The target is the transcription antitermination protein NusB.

Target sequence: MPRERFTDLRRKGRVAALQSLYAADVRGNFAESSLEWLAEDEQLPERAMSFAQELVEGVLARSQALDQVIQQFAPAWPVAQLAPVDRNILRIALLELLHNPDTPDKTAINEAVELAKVFGSDNSSKFVNGVLGSVIGNREVAYLATVGSQI

Starting minibinder sequence: MTKEEYREIIDELFKEFVEKHEAGKLSRKDFEKAQQKLIKLYFNEGGIDEKELAELMEFLEKQ

Folding the sequences together gives this model.
């Protein structure tokens, strides 16, 4: 598979994951995945769907820990008051940065900034970039926060 | 309207559709269709679709 098509499939997967996580977030509690109807409606390639499912499952399994990292590195705003799309872009990016060795740091940050440019408000990409830059500068602290949420 | 205002309206509509469905005032099928439309409006790379948004708001008011 050409490198361009592989990158396109993972980007499509991130978009689908964002849409599914957004829907779960605004519903209040995710009990049912919306990835099935997205896959049918968008004719999502199987590899993109598989990556999207990995992201959704990873975020939902760690949602409180990821939100604690967001709160620590964006202390001016309660995480619950962030726009749901911004919050979920950060959840995906942090999952990849901290728990997915197959995603290079620059890729995780660039993809998150691109999602924020396309789907966020005028200030979303700057905000997302600032938070992720701070996390990278303090990776060990951020990682420990995600594994230290065992209360 | 601004993109921020558009996003806020969609977020609120999403919650209202959930509330209507949980109250039994909206069928599962209609609820799922409304959610799909709201997701498509929110993630529309073509920008703000005020006409479709207004149609969803009107539909909700009649439920």

All structures and binding outcomes described here are computed predictions, and none has been measured.

Round 1 makes the change K40R in the starting binder, our initial reference, and the two come out about level in the prediction. On the binder's second helix, K40 forms a salt bridge with target D41, and R40 does the same. Either positive side chain seems able to serve this acidic partner. The reference keeps K40.

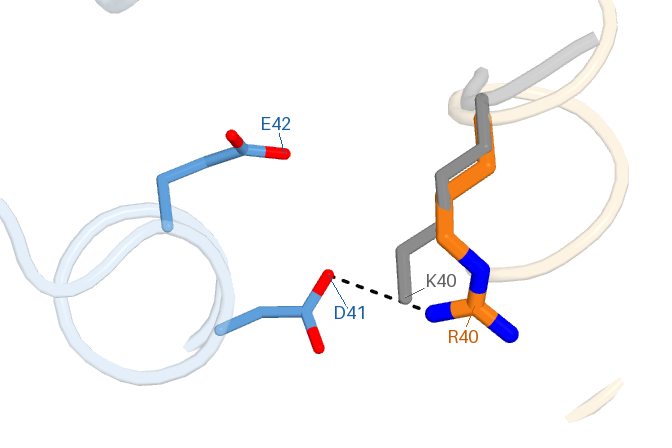
K40R beside target D41 and E42, with the old side chain in gray, the new one in orange and target residues in blue. Only one of the repeated predictions is pictured each time, with dashes for its possible hydrogen bonds; the text goes by what most predictions agree on, which may be fewer bonds.

Round 2 tries F43Q, which is predicted to bind far worse. Binder F43, also on the second helix, sits against target L18, Q19, Y22, V85 and F119, a largely hydrophobic patch. With glutamine there, the binder cannot be placed reliably on the target. A flexible, polar amide is probably a poor substitute for an aromatic ring in these surroundings.

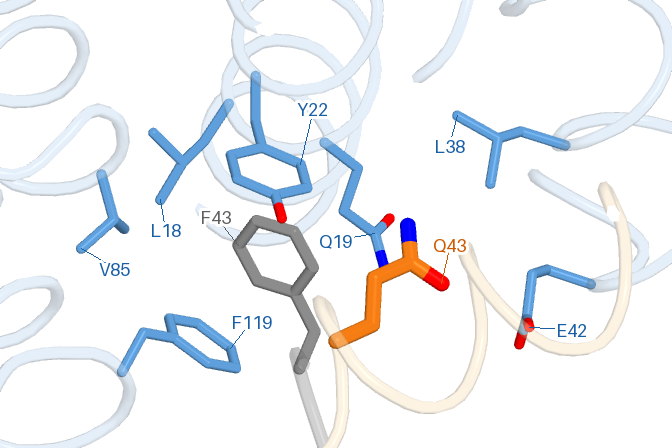
F43Q overlaid on the reference pose, among target residues including L18, Q19, Y22, V85 and F119.

In round 3, F43V comes out far behind in the prediction. This variant also lacks a dependable pose, so its contacts cannot be read. Valine is nonpolar but short and branched, and it presumably cannot span the patch that the ring covers. Hydrophobic character alone appears insufficient, and F43 stays.

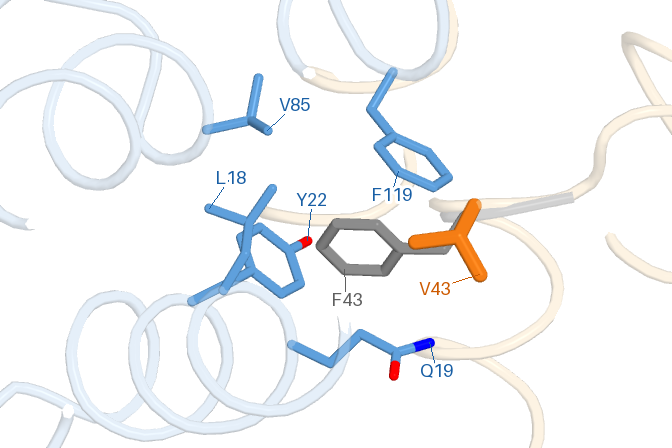
F43V superimposed on the reference pose, with target L18, Q19, Y22, V85 and F119.

Round 4 introduces Q36R, and the design is predicted to bind far better. Both the old and the new side chain rest on target W37 from the second helix. Arginine offers a long chain and a flat, positive end group, which may suit the face of a tryptophan better than an amide does. Elsewhere, binder F31 now lies against target R27 and binder Q35 hydrogen-bonds to it, so part of the benefit may be indirect. The Q36R design becomes the reference.

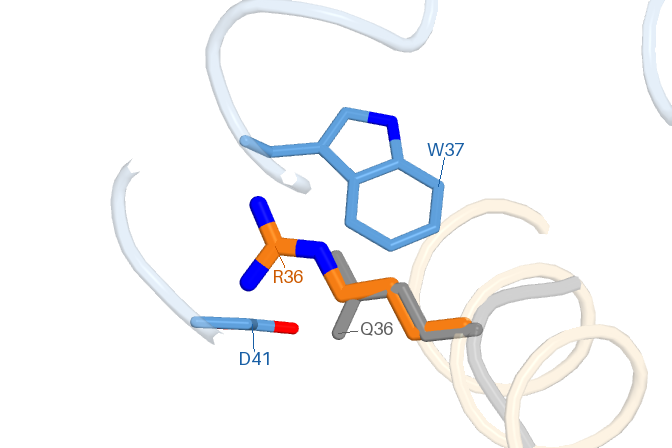
Q36R next to target W37 and D41.

In round 5, R28E puts the design ahead in the prediction. Binder R28, on the second helix, has a salt bridge with target E32, whereas E28 finds no lasting partner. Meanwhile, the binder's own E32 gains a salt bridge with target R27 and binder Q35 settles against that arginine, although binder R7 loses a hydrogen bond to the backbone of target G120. One plausible reading is that a more negative binder surface accommodates R27 better. R28E joins Q36R in the reference.

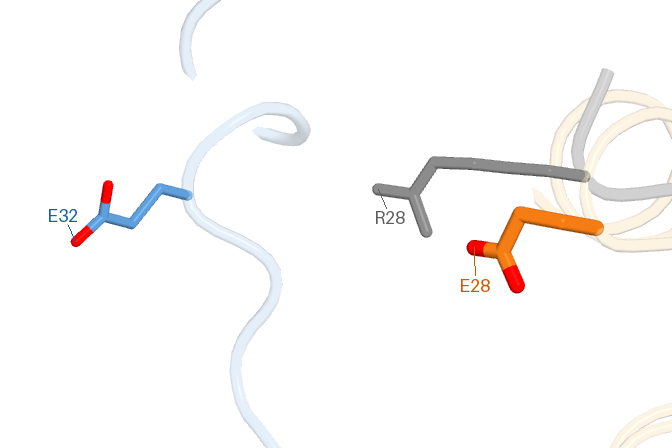
R28E on the binder, shown with target E32.

Round 6 tests F43M, and predicted binding is far worse. No trustworthy arrangement of the complex emerges to compare with the ring's packing around target L18, Y22 and F119. Methionine has more reach than valine, but it is flexible and lacks a flat face, which suggests that shape matters here. The change is dropped.

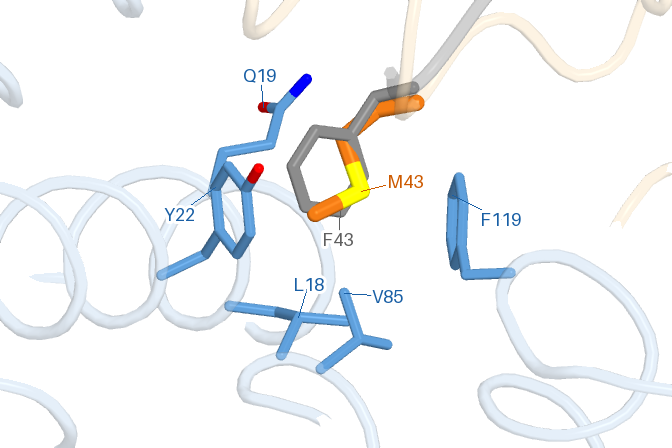
F43M amid target L18, Q19, Y22, V85 and F119.

With F43Y in round 7, the design falls far behind in the prediction. Y43 still touches target L18, Q19 and F119, but gives up Y22 and V85. Binder D11 gains packing against target Y22, while binder E32 loses its bridge to target R27 and binder E45 leaves target V118. Tyrosine adds only a hydroxyl, so the likely trouble is that the patch cannot house this polar group without shifting the ring. The reference is unchanged.

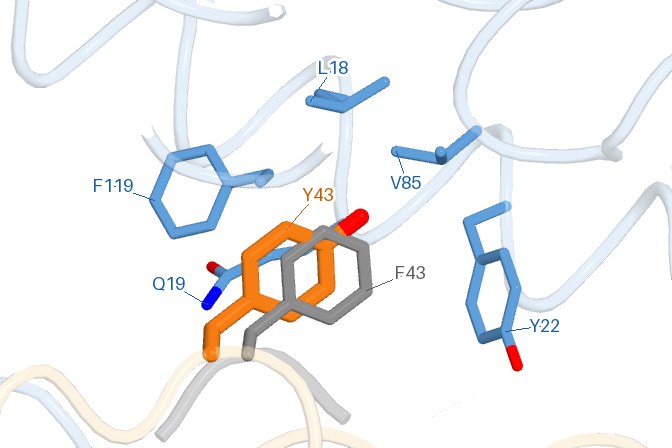
F43Y with target L18, Q19, Y22, V85 and F119 around it.

Round 8 combines K40Y+F43T, and the pair is predicted to bind far worse. The first change removes the charge that pairs with target D41, and the second puts a small polar residue in place of the ring on the hydrophobic patch. The modelled placement is too uncertain to reveal new contacts. Earlier rounds make the loss of F43 a sufficient explanation, but the effect of K40Y cannot be separated out. Neither is kept.

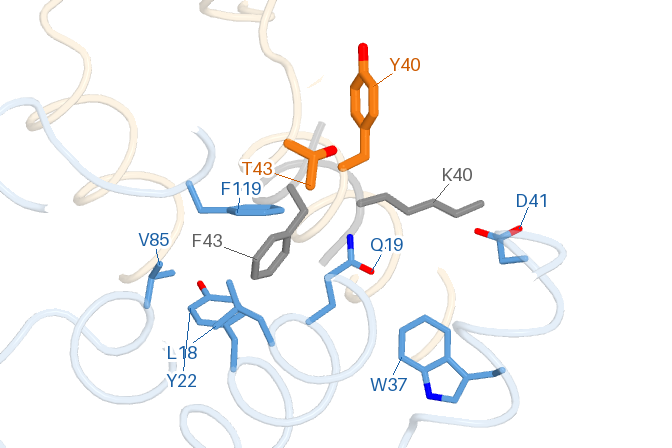
K40Y+F43T alongside target L18, Q19, Y22, W37, D41, V85 and F119.

In round 9, K37L+I39V leaves predicted binding about the same. Both positions are on the second helix, where neither K37 nor L37 engages the target consistently. Binder I39 lies against target Q19, A23 and W37, and V39 exchanges A23 for Y22. Binder Q35 gains contact with target W37, but the salt bridges to target R27 and D41 disappear, and binder E28 comes near the like-charged target E32. These effects may be small or may offset one another. The reference stands.

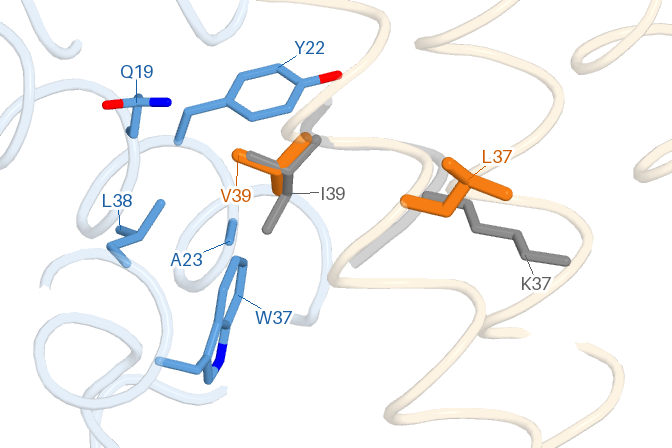
K37L+I39V near target Q19, Y22, A23, W37 and L38.

Round 10 moves to the first helix with F14M, which comes out behind in the prediction. Binder F14 spreads across target Y22, A23, V26 and R27, while M14 reaches only V26. The surrounding contacts also rearrange: target R27 loses binder E32 and Q35 and pairs with binder E28 instead. The narrower side chain probably covers too little of this target helix, and F14 is retained.

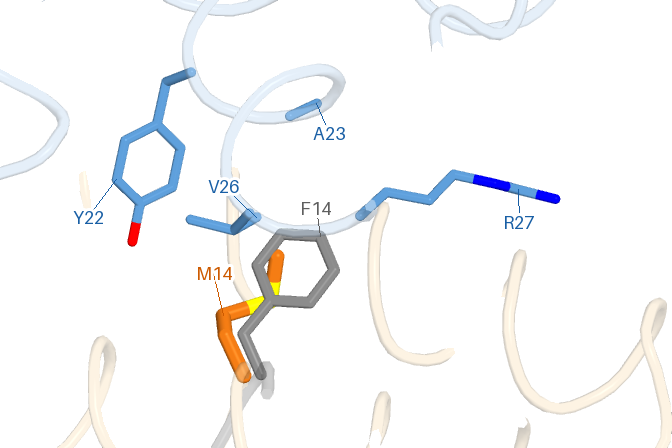
F14M facing target Y22, A23, V26 and R27.

Round 11 brings F43L, and the design is predicted to bind far worse. The variant has no well-defined position on the target. Leucine is often a mild replacement for phenylalanine, but its branched end apparently cannot reproduce the fit of a flat ring against target Y22, F119 and their neighbours. The reference keeps F43.

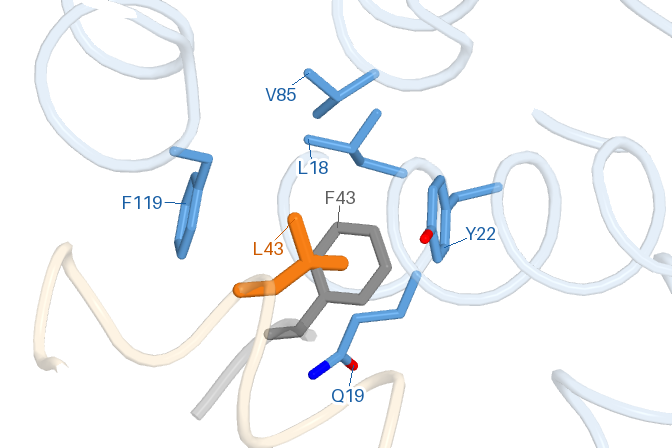
F43L in the vicinity of target L18, Q19, Y22, V85 and F119.

In round 12, the prediction places F14I behind the reference. I14 holds on to target Y22 and V26 but lacks the ring's contacts with A23 and R27, and binder Q35 loses its hydrogen bond to R27. New salt bridges, from binder E28 to target R27 and from binder R36 to target E40, do not seem to compensate. As with methionine, reduced coverage is the likely cost, and the change is set aside.

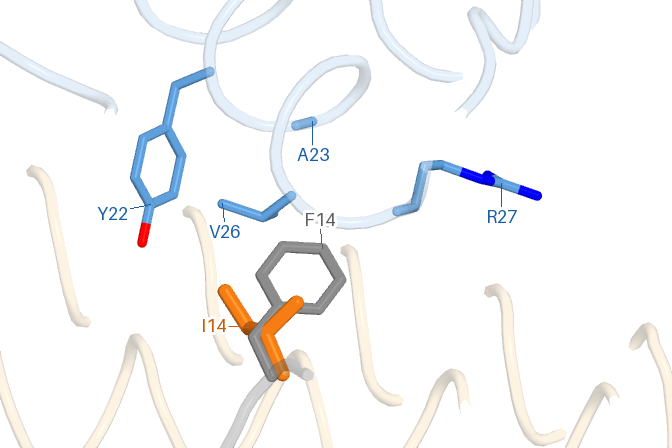
F14I opposite target Y22, A23, V26 and R27.

Round 13 pairs I10Y+E32N, which comes out far behind in the prediction. On the first helix, I10 only grazes target Y22, and Y10 makes no persistent contact. On the second, neutral N32 merely brushes target R27 where E32 has a salt bridge. Binder R7 also loses its hydrogen bond to the backbone of target V118 and its packing against F119. Either change could be responsible, or both, and neither is carried forward.

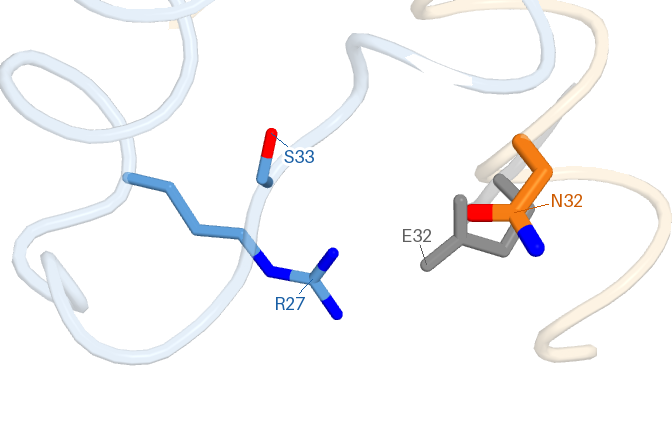
E32N on the binder, with target R27 and S33.

In round 14, Q35E+Y42R is predicted to bind better. Both changes lie on the second helix. E35 stays against target R27 and replaces glutamine's hydrogen bond with a salt bridge, as binder E32 gives up its own. R42 preserves tyrosine's contacts with target Y22 and V85 and adds a hydrogen bond to the backbone of F119. Binder R7 also regains its bond to the backbone of target G120, and binder D11 leans on target Y22. Each change has plausible chemistry, but neither is tested alone. Both enter the reference.

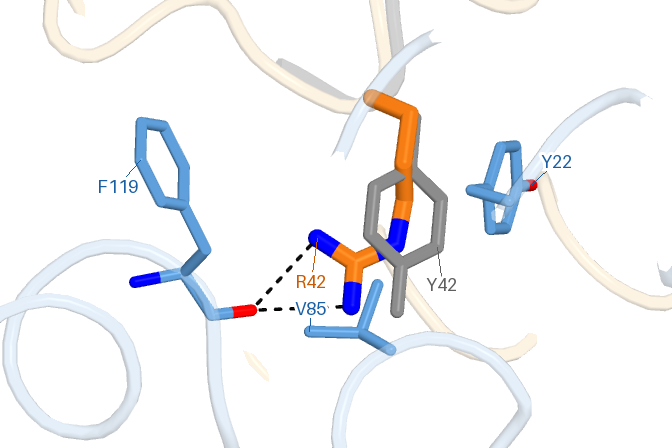
Y42R beside target Y22, V85 and F119.

Round 15 tries I39V by itself, and it is roughly tied with the reference in the prediction. Valine again keeps target Q19 and W37 while trading A23 for Y22, and binder R36 picks up salt bridges with target E40 and D41. The site seems to tolerate a slightly smaller branched side chain. With no clear advantage for valine, I39 remains.

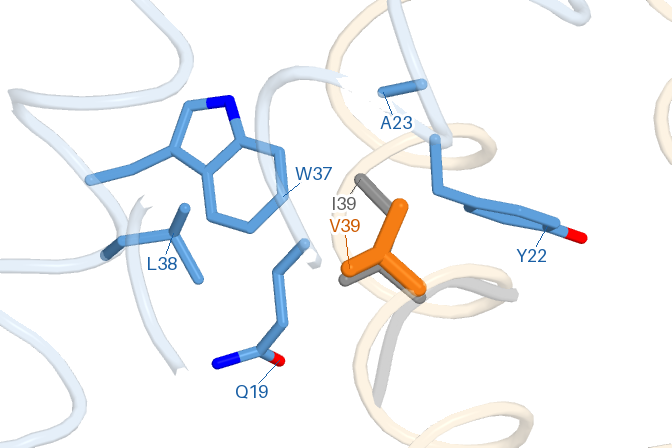
I39V among target Q19, Y22, A23, W37 and L38.

Round 16 makes the change I39F, and predicted binding becomes far worse. F39 retains isoleucine's contacts with target Q19, A23 and W37 and adds L38, while binder R36 gains a salt bridge with target D41. The contacts do not explain this result. The bulky ring may crowd a space that suits isoleucine and valine, so a longer list of contacts need not mean a better fit.

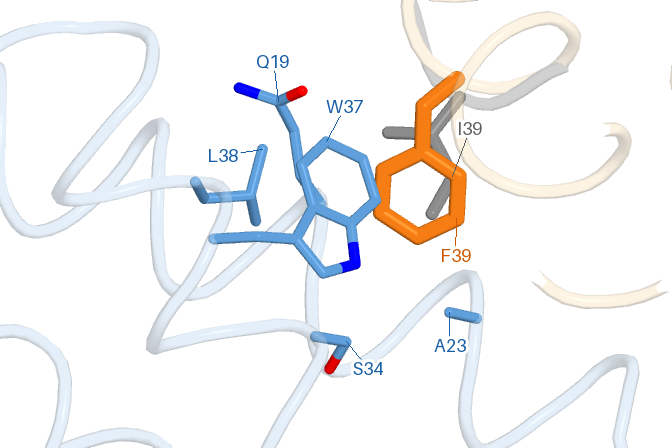
I39F with target Q19, A23, S34, W37 and L38.

The best design overall is the reference from round 14. It carries R28E+Q35E+Q36R+Y42R, has a confidently modelled interface, and is predicted to bind far better than the start.

Final sequence: MTKEEYREIIDELFKEFVEKHEAGKLSEKDFEKAERKLIKLRFNEGGIDEKELAELMEFLEKQ

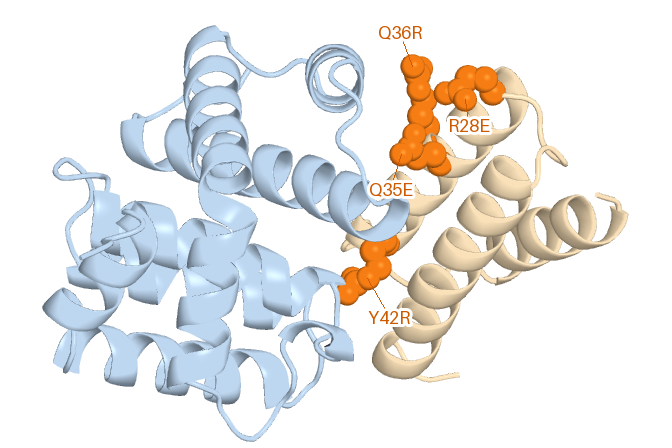
The whole final complex, with NusB in pale blue, the binder in pale orange and the side chains that differ from the start as orange spheres.

Against NusB, the predictions favor a binder built around two phenylalanines. F43 covers the patch formed by target L18, Q19, Y22, V85 and F119, and F14 lies across target Y22, A23 and V26. Binder position 39 is best served by a compact, branched hydrophobic residue, either isoleucine or valine.

Around this core, they favor arginine at binder position 36 against target W37, and lysine or arginine at 40 opposite target D41. Acidic side chains suit the neighbourhood of target R27, which pairs with binder E28 and E35 in the final model. Arginine at binder position 42 reaches the backbone of target F119, though its benefit is seen only together with E35. Binder R7 and E45 add contacts around target V118 and F119, but these positions are not varied.

The predictions argue against replacing F43, even with tyrosine or leucine, against exchanging F14 for methionine or isoleucine, against phenylalanine at position 39, and against the combination I10Y+E32N.